# Substitutions in a minibinder against a SiaC family protein

The target is a bacterial SiaC family regulatory phosphoprotein domain-containing protein.

Target sequence: MDNLIIEATRSSPAIQFDADRHYLSICGESYPENAAAFYAPVFAWLKAFLAGLNDPATAVQVNLEIRYLNSSSTKVMLNFLDLLEQAAQDGKQIRVHWFYDPDNEAVLECGQDFSEELQALTFKLVEKG

Starting binder sequence: NNGVRVSKPEIRAVLATVNELEAIVEALEAAGELEEARKFQARFDRLEQVLDRMIDIYYAQKQ

The predicted pose of the binder on its target:
């Protein structure tokens, strides 16, 4: 399947999803005017990628380095992590790194809140720097 | 947020309903039921705004 590459803007993150490397990256700030429209191709790609991920020995790395999330993007992230959690419950090996700047308490708190709801998915808070 | 409190289970309940409304709209559009789809779209839009506010309140109360 093709990779998904979306360049960052002032209000939306860079998306770099690589199917062959099993490497997914979201990086930047997220307050797009229409979060549903911006993230629709991200969800479509993720669902197709997870559906094609049949080898239980294959590990997927997901790097989330989001410096700011508005409330609509937080909703999107909850749905995004729910898809990954379900795949992990189904036996797929997925590791999520949530990157935060130690001076950015809001992003750290958001990652802590997300981690509390996850059971099968490996979710690690990673301090930048 | 004048003493209003929002919990994670409440956010989750509303999120589930928002997701269900979105799926209903998509199914109605695919079936060509555009007037009904428009009705459910309006409900989705309103509830999504409520959810956004609930998330704002939730994080504001943790400060």
């Amino acid at each position: 399947m093709d990779n998904l590459i979306i360049e960052a803007t002032r209000s939306s993150p860079a998306i770099q999803f690589d199917a062959d490397r099993h490497y997914l990256s979201i990086c930047g700030e997220s307050y797009p005017e229409n979060a549903a429209a911006f993230y629709a191709p991200v969800f479509a790609w993720l669902k197709a990628f997870l559906a094609g991920l049949n080898d239980p020995a294959t590990a997927v790395q997901v790097n989330l380095e989001i410096r700011y999330l508005n409330s609509s993007s937080t909703k999107v992230m909850l749905n995004f992590l729910d898809l990954l959690e379900q795949a992990a419950q189904d036996g797929k090996q997925i590791r999520v790194h949530w990157f935060y700047d130690p001076d950015n308490e809001a992003v750290l708190e958001c990652g802590q809140d997300f981690s509390e709801e996850l059971q099968a998915l490996t979710f690690k808070l990673v301090e930048k720097g | 947020n004048n003493g209003v409190r929002v919990s994670k289970p409440e956010i989750r309940a509303v999120l589930a309903t928002v997701n269900e409304l979105e799926a209903i709209v998509e199914a109605l559009e695919a079936a060509g039921e555009l007037e009904e789809a428009r009705k459910f779209q309006a409900r989705f839009d309103r509830l999504e705004q409520v959810l956004d506010r609930m998330i704002d309140i939730y994080y504001a109360q943790k400060q």

All structures and binding outcomes here are computed rather than measured.

## Variant 1: I11V and E48L

Q: Is the I11V/E48L variant predicted to bind worse than the starting design, which is the incumbent (the best design so far)?

A: Yes, worse. On binder helix 2, Glu48 forms a salt bridge with target Lys75; leucine still touches the lysine but cannot pair with its charge. On helix 1, Ile11 only grazes target Leu78, and the smaller valine makes no lasting contact. The lost charge pair is a plausible cause, although the substitutions are not tested separately.

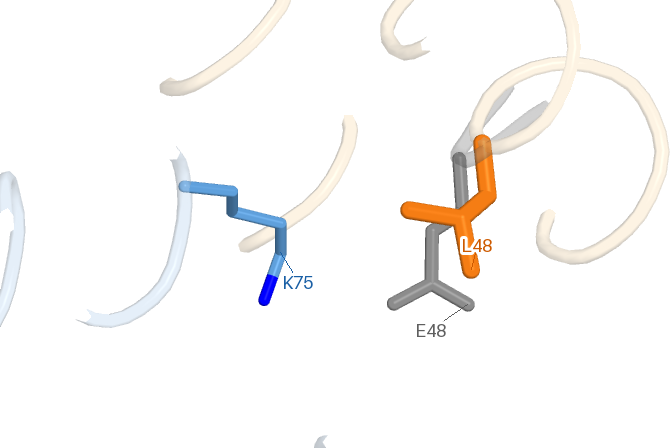
E48L is shown beside target Lys75, with the old side chain gray, the new one orange and the target residue blue. These views use one predicted model apiece and draw its polar contacts as dashes; only those that persist from model to model count as bonds in the text.

## Variant 2: I24T

Q: Does I24T compromise predicted binding relative to the incumbent?

A: No, it roughly matches it. Neither isoleucine nor threonine at this position on binder helix 1 keeps in touch with the target, which probably explains why a smaller, more polar side chain matters little. Some contacts shift elsewhere, and the starting design stays.

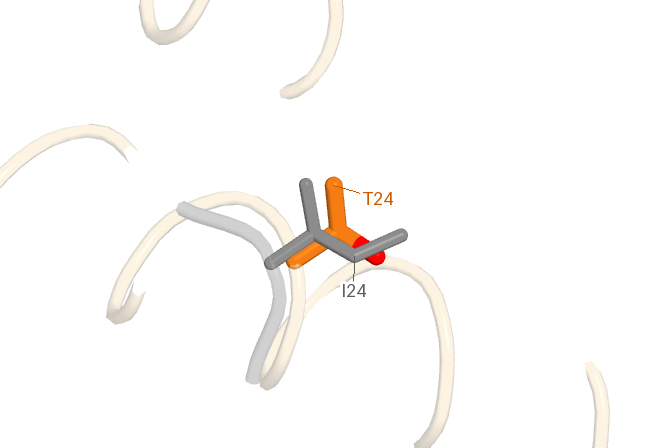
I24T is shown with no target residue near enough to draw.

## Variant 3: R12N and D52G

Q: What verdict describes the predicted binding consequence of R12N with D52G?

A: Decline, and a large one. Arg12 on binder helix 1 forms salt bridges with target Asp82 and Glu117, while Asp52 on helix 2 rests against target Ser72. Asparagine lacks arginine's reach and charge, and glycine tends to destabilize helices. Either could contribute, but the variant cannot be placed reliably on the target, so its contacts are unknown.

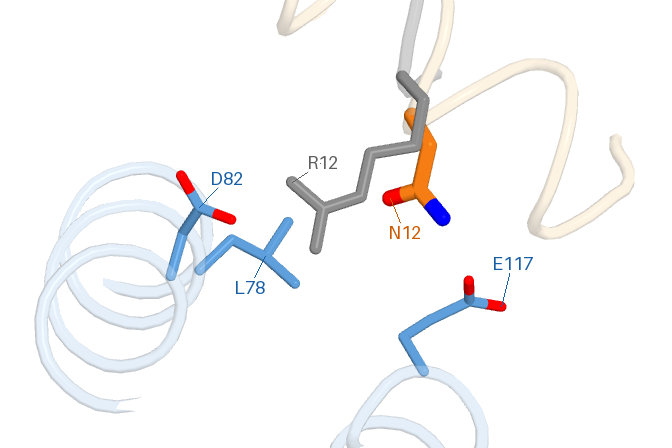
R12N is shown with target Leu78, Asp82 and Glu117.

## Variant 4: K62R

Q: Suppose someone swapped in K62R. Would that be an upgrade for predicted binding?

A: No, more of a wash. Lys62, on helix 2 near the binder's end, lies against target Glu109 and forms salt bridges with it and target Asp113. Arginine does the same, suggesting that either positive side chain suits this acidic patch. Lys62 is retained.

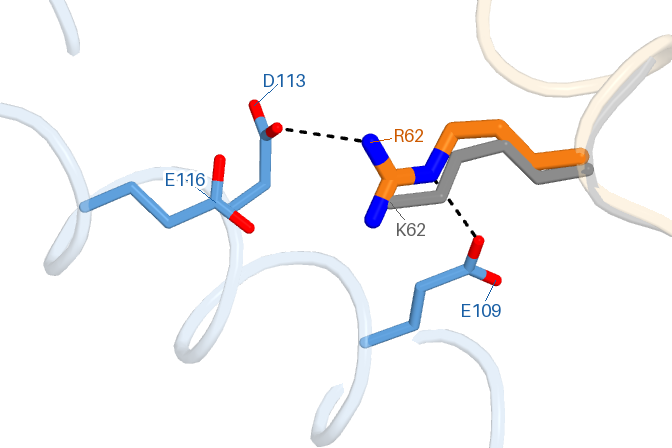
K62R is shown with target Glu109, Asp113 and Glu116.

## Variant 5: Y59K

Q: What's the predicted effect of Y59K on binding?

A: Negative. Tyr59 on binder helix 2 hydrogen bonds to target Asp113. Lysine instead lies against target Thr74, hydrogen bonding to it and to the backbone of target Leu69. These new contacts apparently do not compensate for replacing an aromatic ring with a flexible, charged chain.

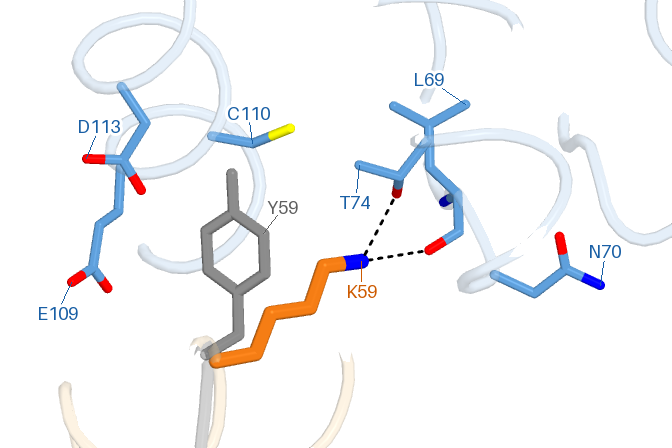
Y59K is shown with target Leu69, Thr74, Asp113 and their neighbors.

## Variant 6: Y59R

Q: Is the Y59R variant expected to be worse at binding than the incumbent?

A: Yes, worse. Like lysine, binder Arg59 trades the hydrogen bond with target Asp113 for bonds to target Thr74 and the Leu69 backbone. Binder Lys62 also loses its salt bridge to target Glu109. Despite the acids nearby, position 59 seems to prefer a neutral ring to a positive charge.

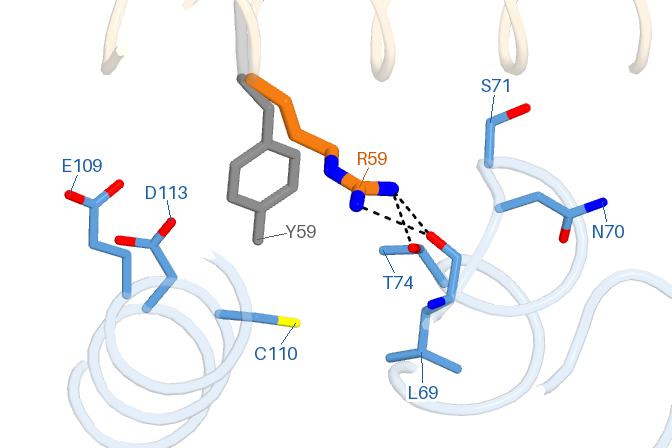
Y59R is shown among target residues including Leu69, Thr74, Glu109 and Asp113.

## Variant 7: K8A and N19L

Q: Do K8A and N19L compromise modelled binding relative to the incumbent?

A: Yes, severely. Both sit on binder helix 1. Lys8 forms salt bridges with target Asp113 and Glu116 and hydrogen bonds to the Asp113 backbone, while binder Asn19 hydrogen bonds to target Asn79. Alanine and leucine side chains can supply none of these polar interactions, and no dependable bound arrangement emerges. Which loss matters more is unresolved.

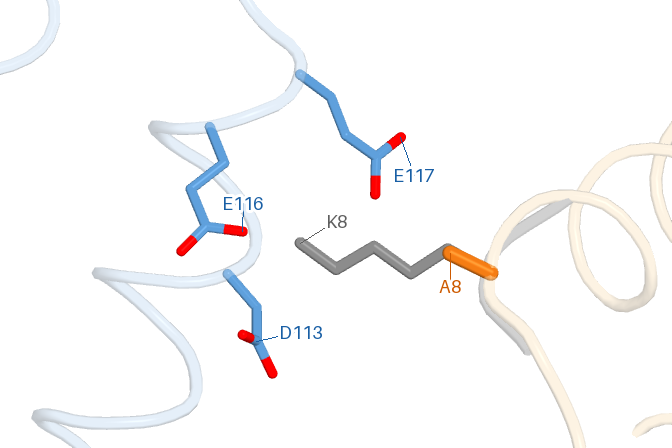
K8A is shown with target Asp113, Glu116 and Glu117, with the variant laid onto the earlier design's pose.

## Variant 8: K8R and R12Q

Q: Which word sums up the predicted binding consequence of K8R with R12Q?

A: Decline, a steep one. Arginine preserves the charge that binder Lys8 offers target Asp113 and Glu116, though in a bulkier form. Glutamine removes the charge that binder Arg12 offers target Asp82 and Glu117. That makes R12Q the likelier culprit, but the binder's placement is uncertain and K8R cannot be cleared.

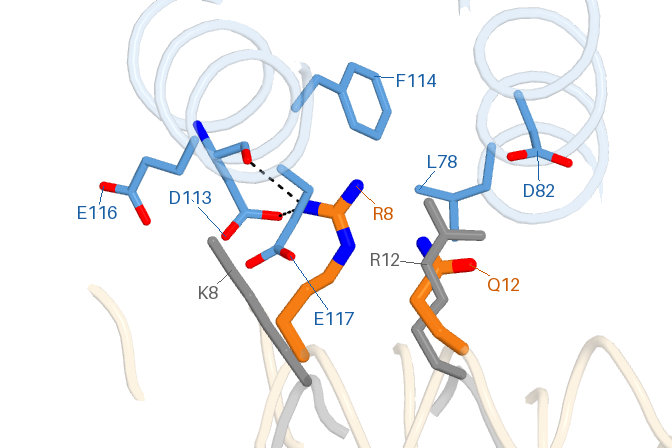
K8R and R12Q are shown with target residues including Asp82, Asp113, Glu116 and Glu117.

## Variant 9: I55M

Q: Would swapping in I55M be an upgrade for predicted binding?

A: No, a large downgrade. Ile55 on binder helix 2 nestles against target Ser71, Thr74 and Lys75, and methionine touches the same residues. Binder Asp52 loses contact with target Ser72, but other contacts appear, including a salt bridge from binder Lys8 to target Glu117. The contacts do not explain so large a drop. Perhaps compact, branched isoleucine fits this surface better than a longer, flexible chain.

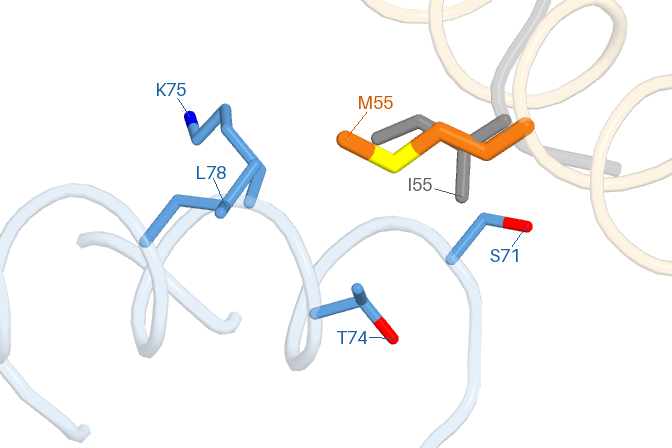
I55M is shown with target Ser71, Thr74, Lys75 and Leu78.

## Variant 10: R12D

Q: What's the computed effect of R12D on binding?

A: Negative, strongly so. The binder's Arg12 pairs with target Asp82 and Glu117, and aspartate would bring a negative charge toward those acids. The model finds no convincing placement. This substitution isolates position 12, and since the variants with asparagine or glutamine there also fare badly, a long, positive side chain appears important.

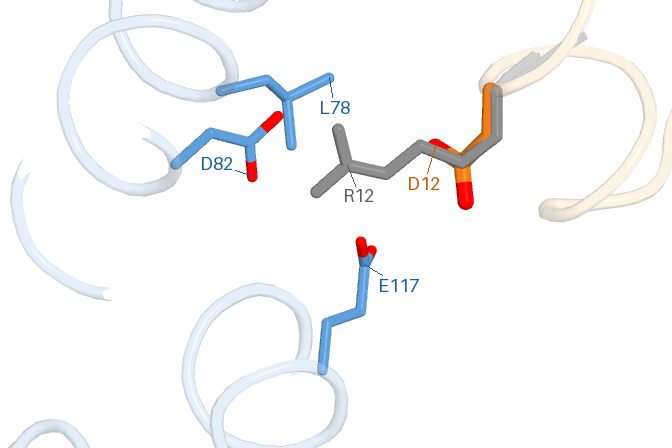
R12D is shown with target Leu78, Asp82 and Glu117, with the variant superimposed on the earlier design's pose.

## Variant 11: E48D

Q: Is the E48D variant predicted to bind worse than the incumbent?

A: No, it's better. The shorter acid on binder helix 2 keeps the salt bridge to target Lys75, although both it and binder Leu15 stop pressing against that lysine. Binder Asp52, a helical turn away, gains its own salt bridge to Lys75. Better charge pairing around the lysine may explain the gain. E48D is carried forward in the new incumbent.

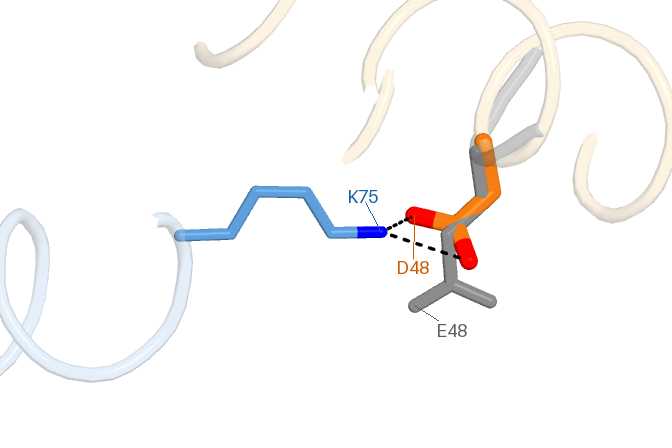
E48D is shown with target Lys75.

## Variant 12: L51Y and D52E

Q: Do L51Y and D52E compromise predicted binding relative to the incumbent?

A: Yes, greatly. On binder helix 2, Leu51 leans on target Lys75, while Asp52 touches target Ser71 and pairs with the charge of Lys75. A tyrosine at 51 might crowd the lysine, or the longer glutamate might misplace its charge. With no trustworthy model of the bound variant, neither explanation can be singled out.

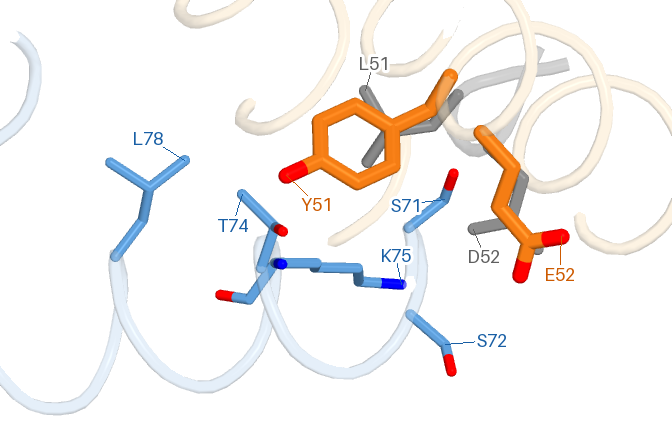
L51Y and D52E are shown with target Ser71, Ser72, Thr74, Lys75 and Leu78.

## Variant 13: F44H and Y59F

Q: What verdict describes the predicted binding consequence of F44H with Y59F?

A: Improvement. Both lie on binder helix 2, where neither Phe44 nor His44 makes a stable target contact. Removing the hydroxyl from binder Tyr59 ends its hydrogen bond to target Asp113, but the ring stays against that residue and now also meets target Cys110. This suggests that the ring matters more than the hydroxyl, though an indirect contribution from His44 remains possible. Both substitutions join E48D in the incumbent.

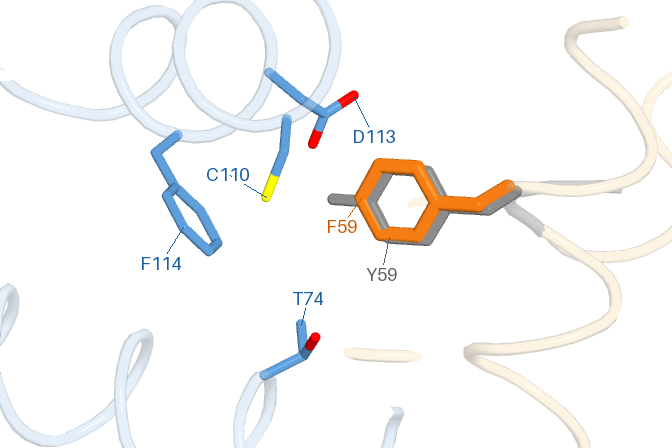
Y59F is shown with target Thr74, Cys110, Asp113 and Phe114.

## Variant 14: K62R

Q: Suppose K62R were swapped into this incumbent. Would that be an upgrade for expected binding?

A: No, a wash again. Binder Arg62 keeps lysine's salt bridge to target Asp113, gives up contact with target Glu109 and pairs with target Glu116. The exchange seems to balance out, and Lys62 stays.

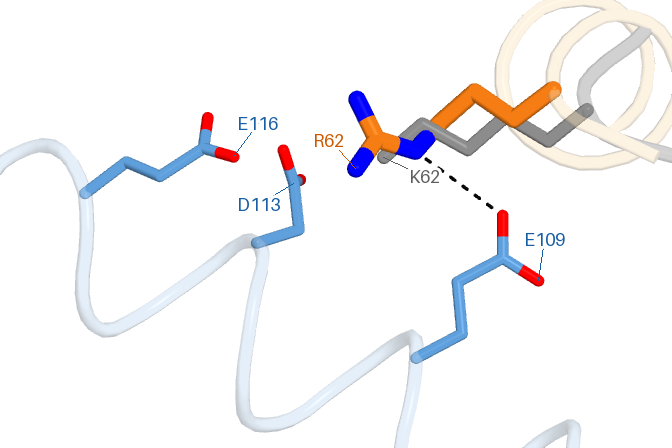
K62R is shown beside target Glu109, Asp113 and Glu116.

## Variant 15: Y58W and K62R

Q: What's the predicted effect of Y58W with K62R on binding?

A: Negative. Tyr58 on binder helix 2 touches target Asp113 and hydrogen bonds to it; the larger tryptophan keeps only the touch. Binder Lys8 loses its salt bridge to that aspartate, and binder Phe59 exchanges target Cys110 for Thr74. Binder Arg62 retains lysine's contacts and is about neutral alone, so tryptophan is the likelier cause.

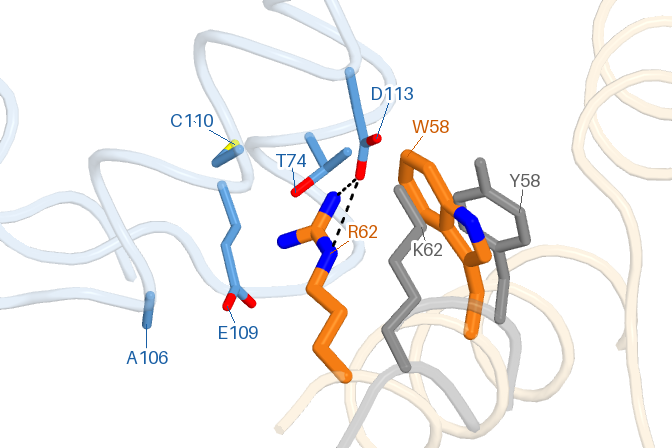
Y58W and K62R are shown with target Thr74, Ala106, Glu109, Cys110 and Asp113.

## Variant 16: D52Y

Q: Is the D52Y variant modelled as worse at binding than the incumbent?

A: No, it's better. Binder Asp52 touches target Ser71 and forms a salt bridge with target Lys75. Tyrosine gives up that bridge but spreads across target Ser71, Ser72 and Lys75. Binder Leu15 and Asp48 settle against the lysine again, although a backbone hydrogen bond between Asp48 and the lysine is lost. Broader packing plausibly outweighs the losses, with Asp48 still supplying a countercharge. D52Y is carried forward.

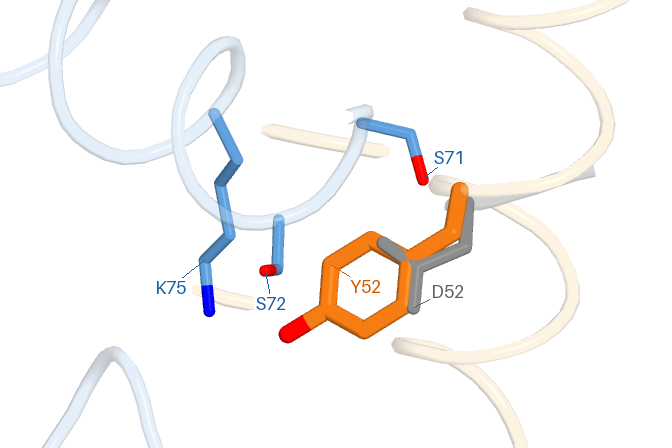
D52Y is shown with target Ser71, Ser72 and Lys75.

## Variant 17: Y58K and F59I

Q: Do Y58K and F59I compromise predicted binding relative to the incumbent?

A: Yes, they do. Binder Tyr58 hydrogen bonds to target Asp113, and binder Phe59 rests on target Cys110 and Asp113. Neither replacement holds a lasting target contact, and binder Lys8 loses its salt bridge to Asp113. The rings appear to fit this patch in a way that lysine and isoleucine do not, though their separate contributions are unknown.

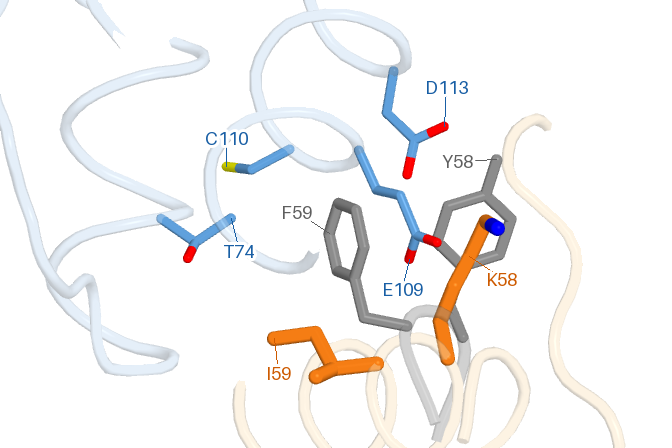
Y58K and F59I are shown with target Thr74, Glu109, Cys110 and Asp113.

## The final design

Variant 16 is the best overall. It carries F44H, E48D, D52Y and Y59F, has a confidently modelled interface, and is predicted to bind far better than the starting design.

Final sequence: NNGVRVSKPEIRAVLATVNELEAIVEALEAAGELEEARKFQARHDRLDQVLYRMIDIYFAQKQ

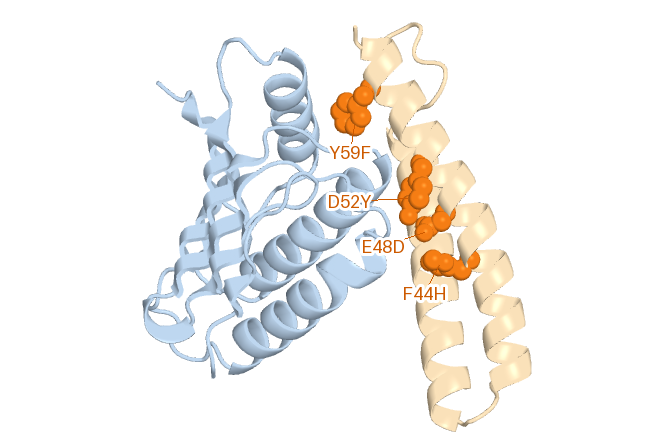
The final complex is shown with the target pale blue, the binder pale orange and side chains that differ from the start as orange spheres.

## What this target wants from a binder

On binder helix 1, the predictions favor long, positive side chains facing acids: Arg12 toward target Asp82 and Glu117 and, on less direct evidence, Lys8 toward target Asp113 and Glu116. Binder Leu15 adds nonpolar contact with target Lys75 and Leu78, and binder Asn19 hydrogen bonds to target Asn79.

On binder helix 2, they favor surrounding target Lys75 with a short acid at 48, leucine at 51, tyrosine at 52 and isoleucine at 55. Near target Asp113, the binder does best with aromatic Tyr58 and Phe59, while lysine and arginine serve about equally at 62.

The clearest binder changes to avoid are an acid at 12, methionine at 55 and a positive charge at 59. Paired substitutions also argue, less decisively, against removing the charge at 8, 12 or 48, enlarging Leu51 or replacing Tyr58.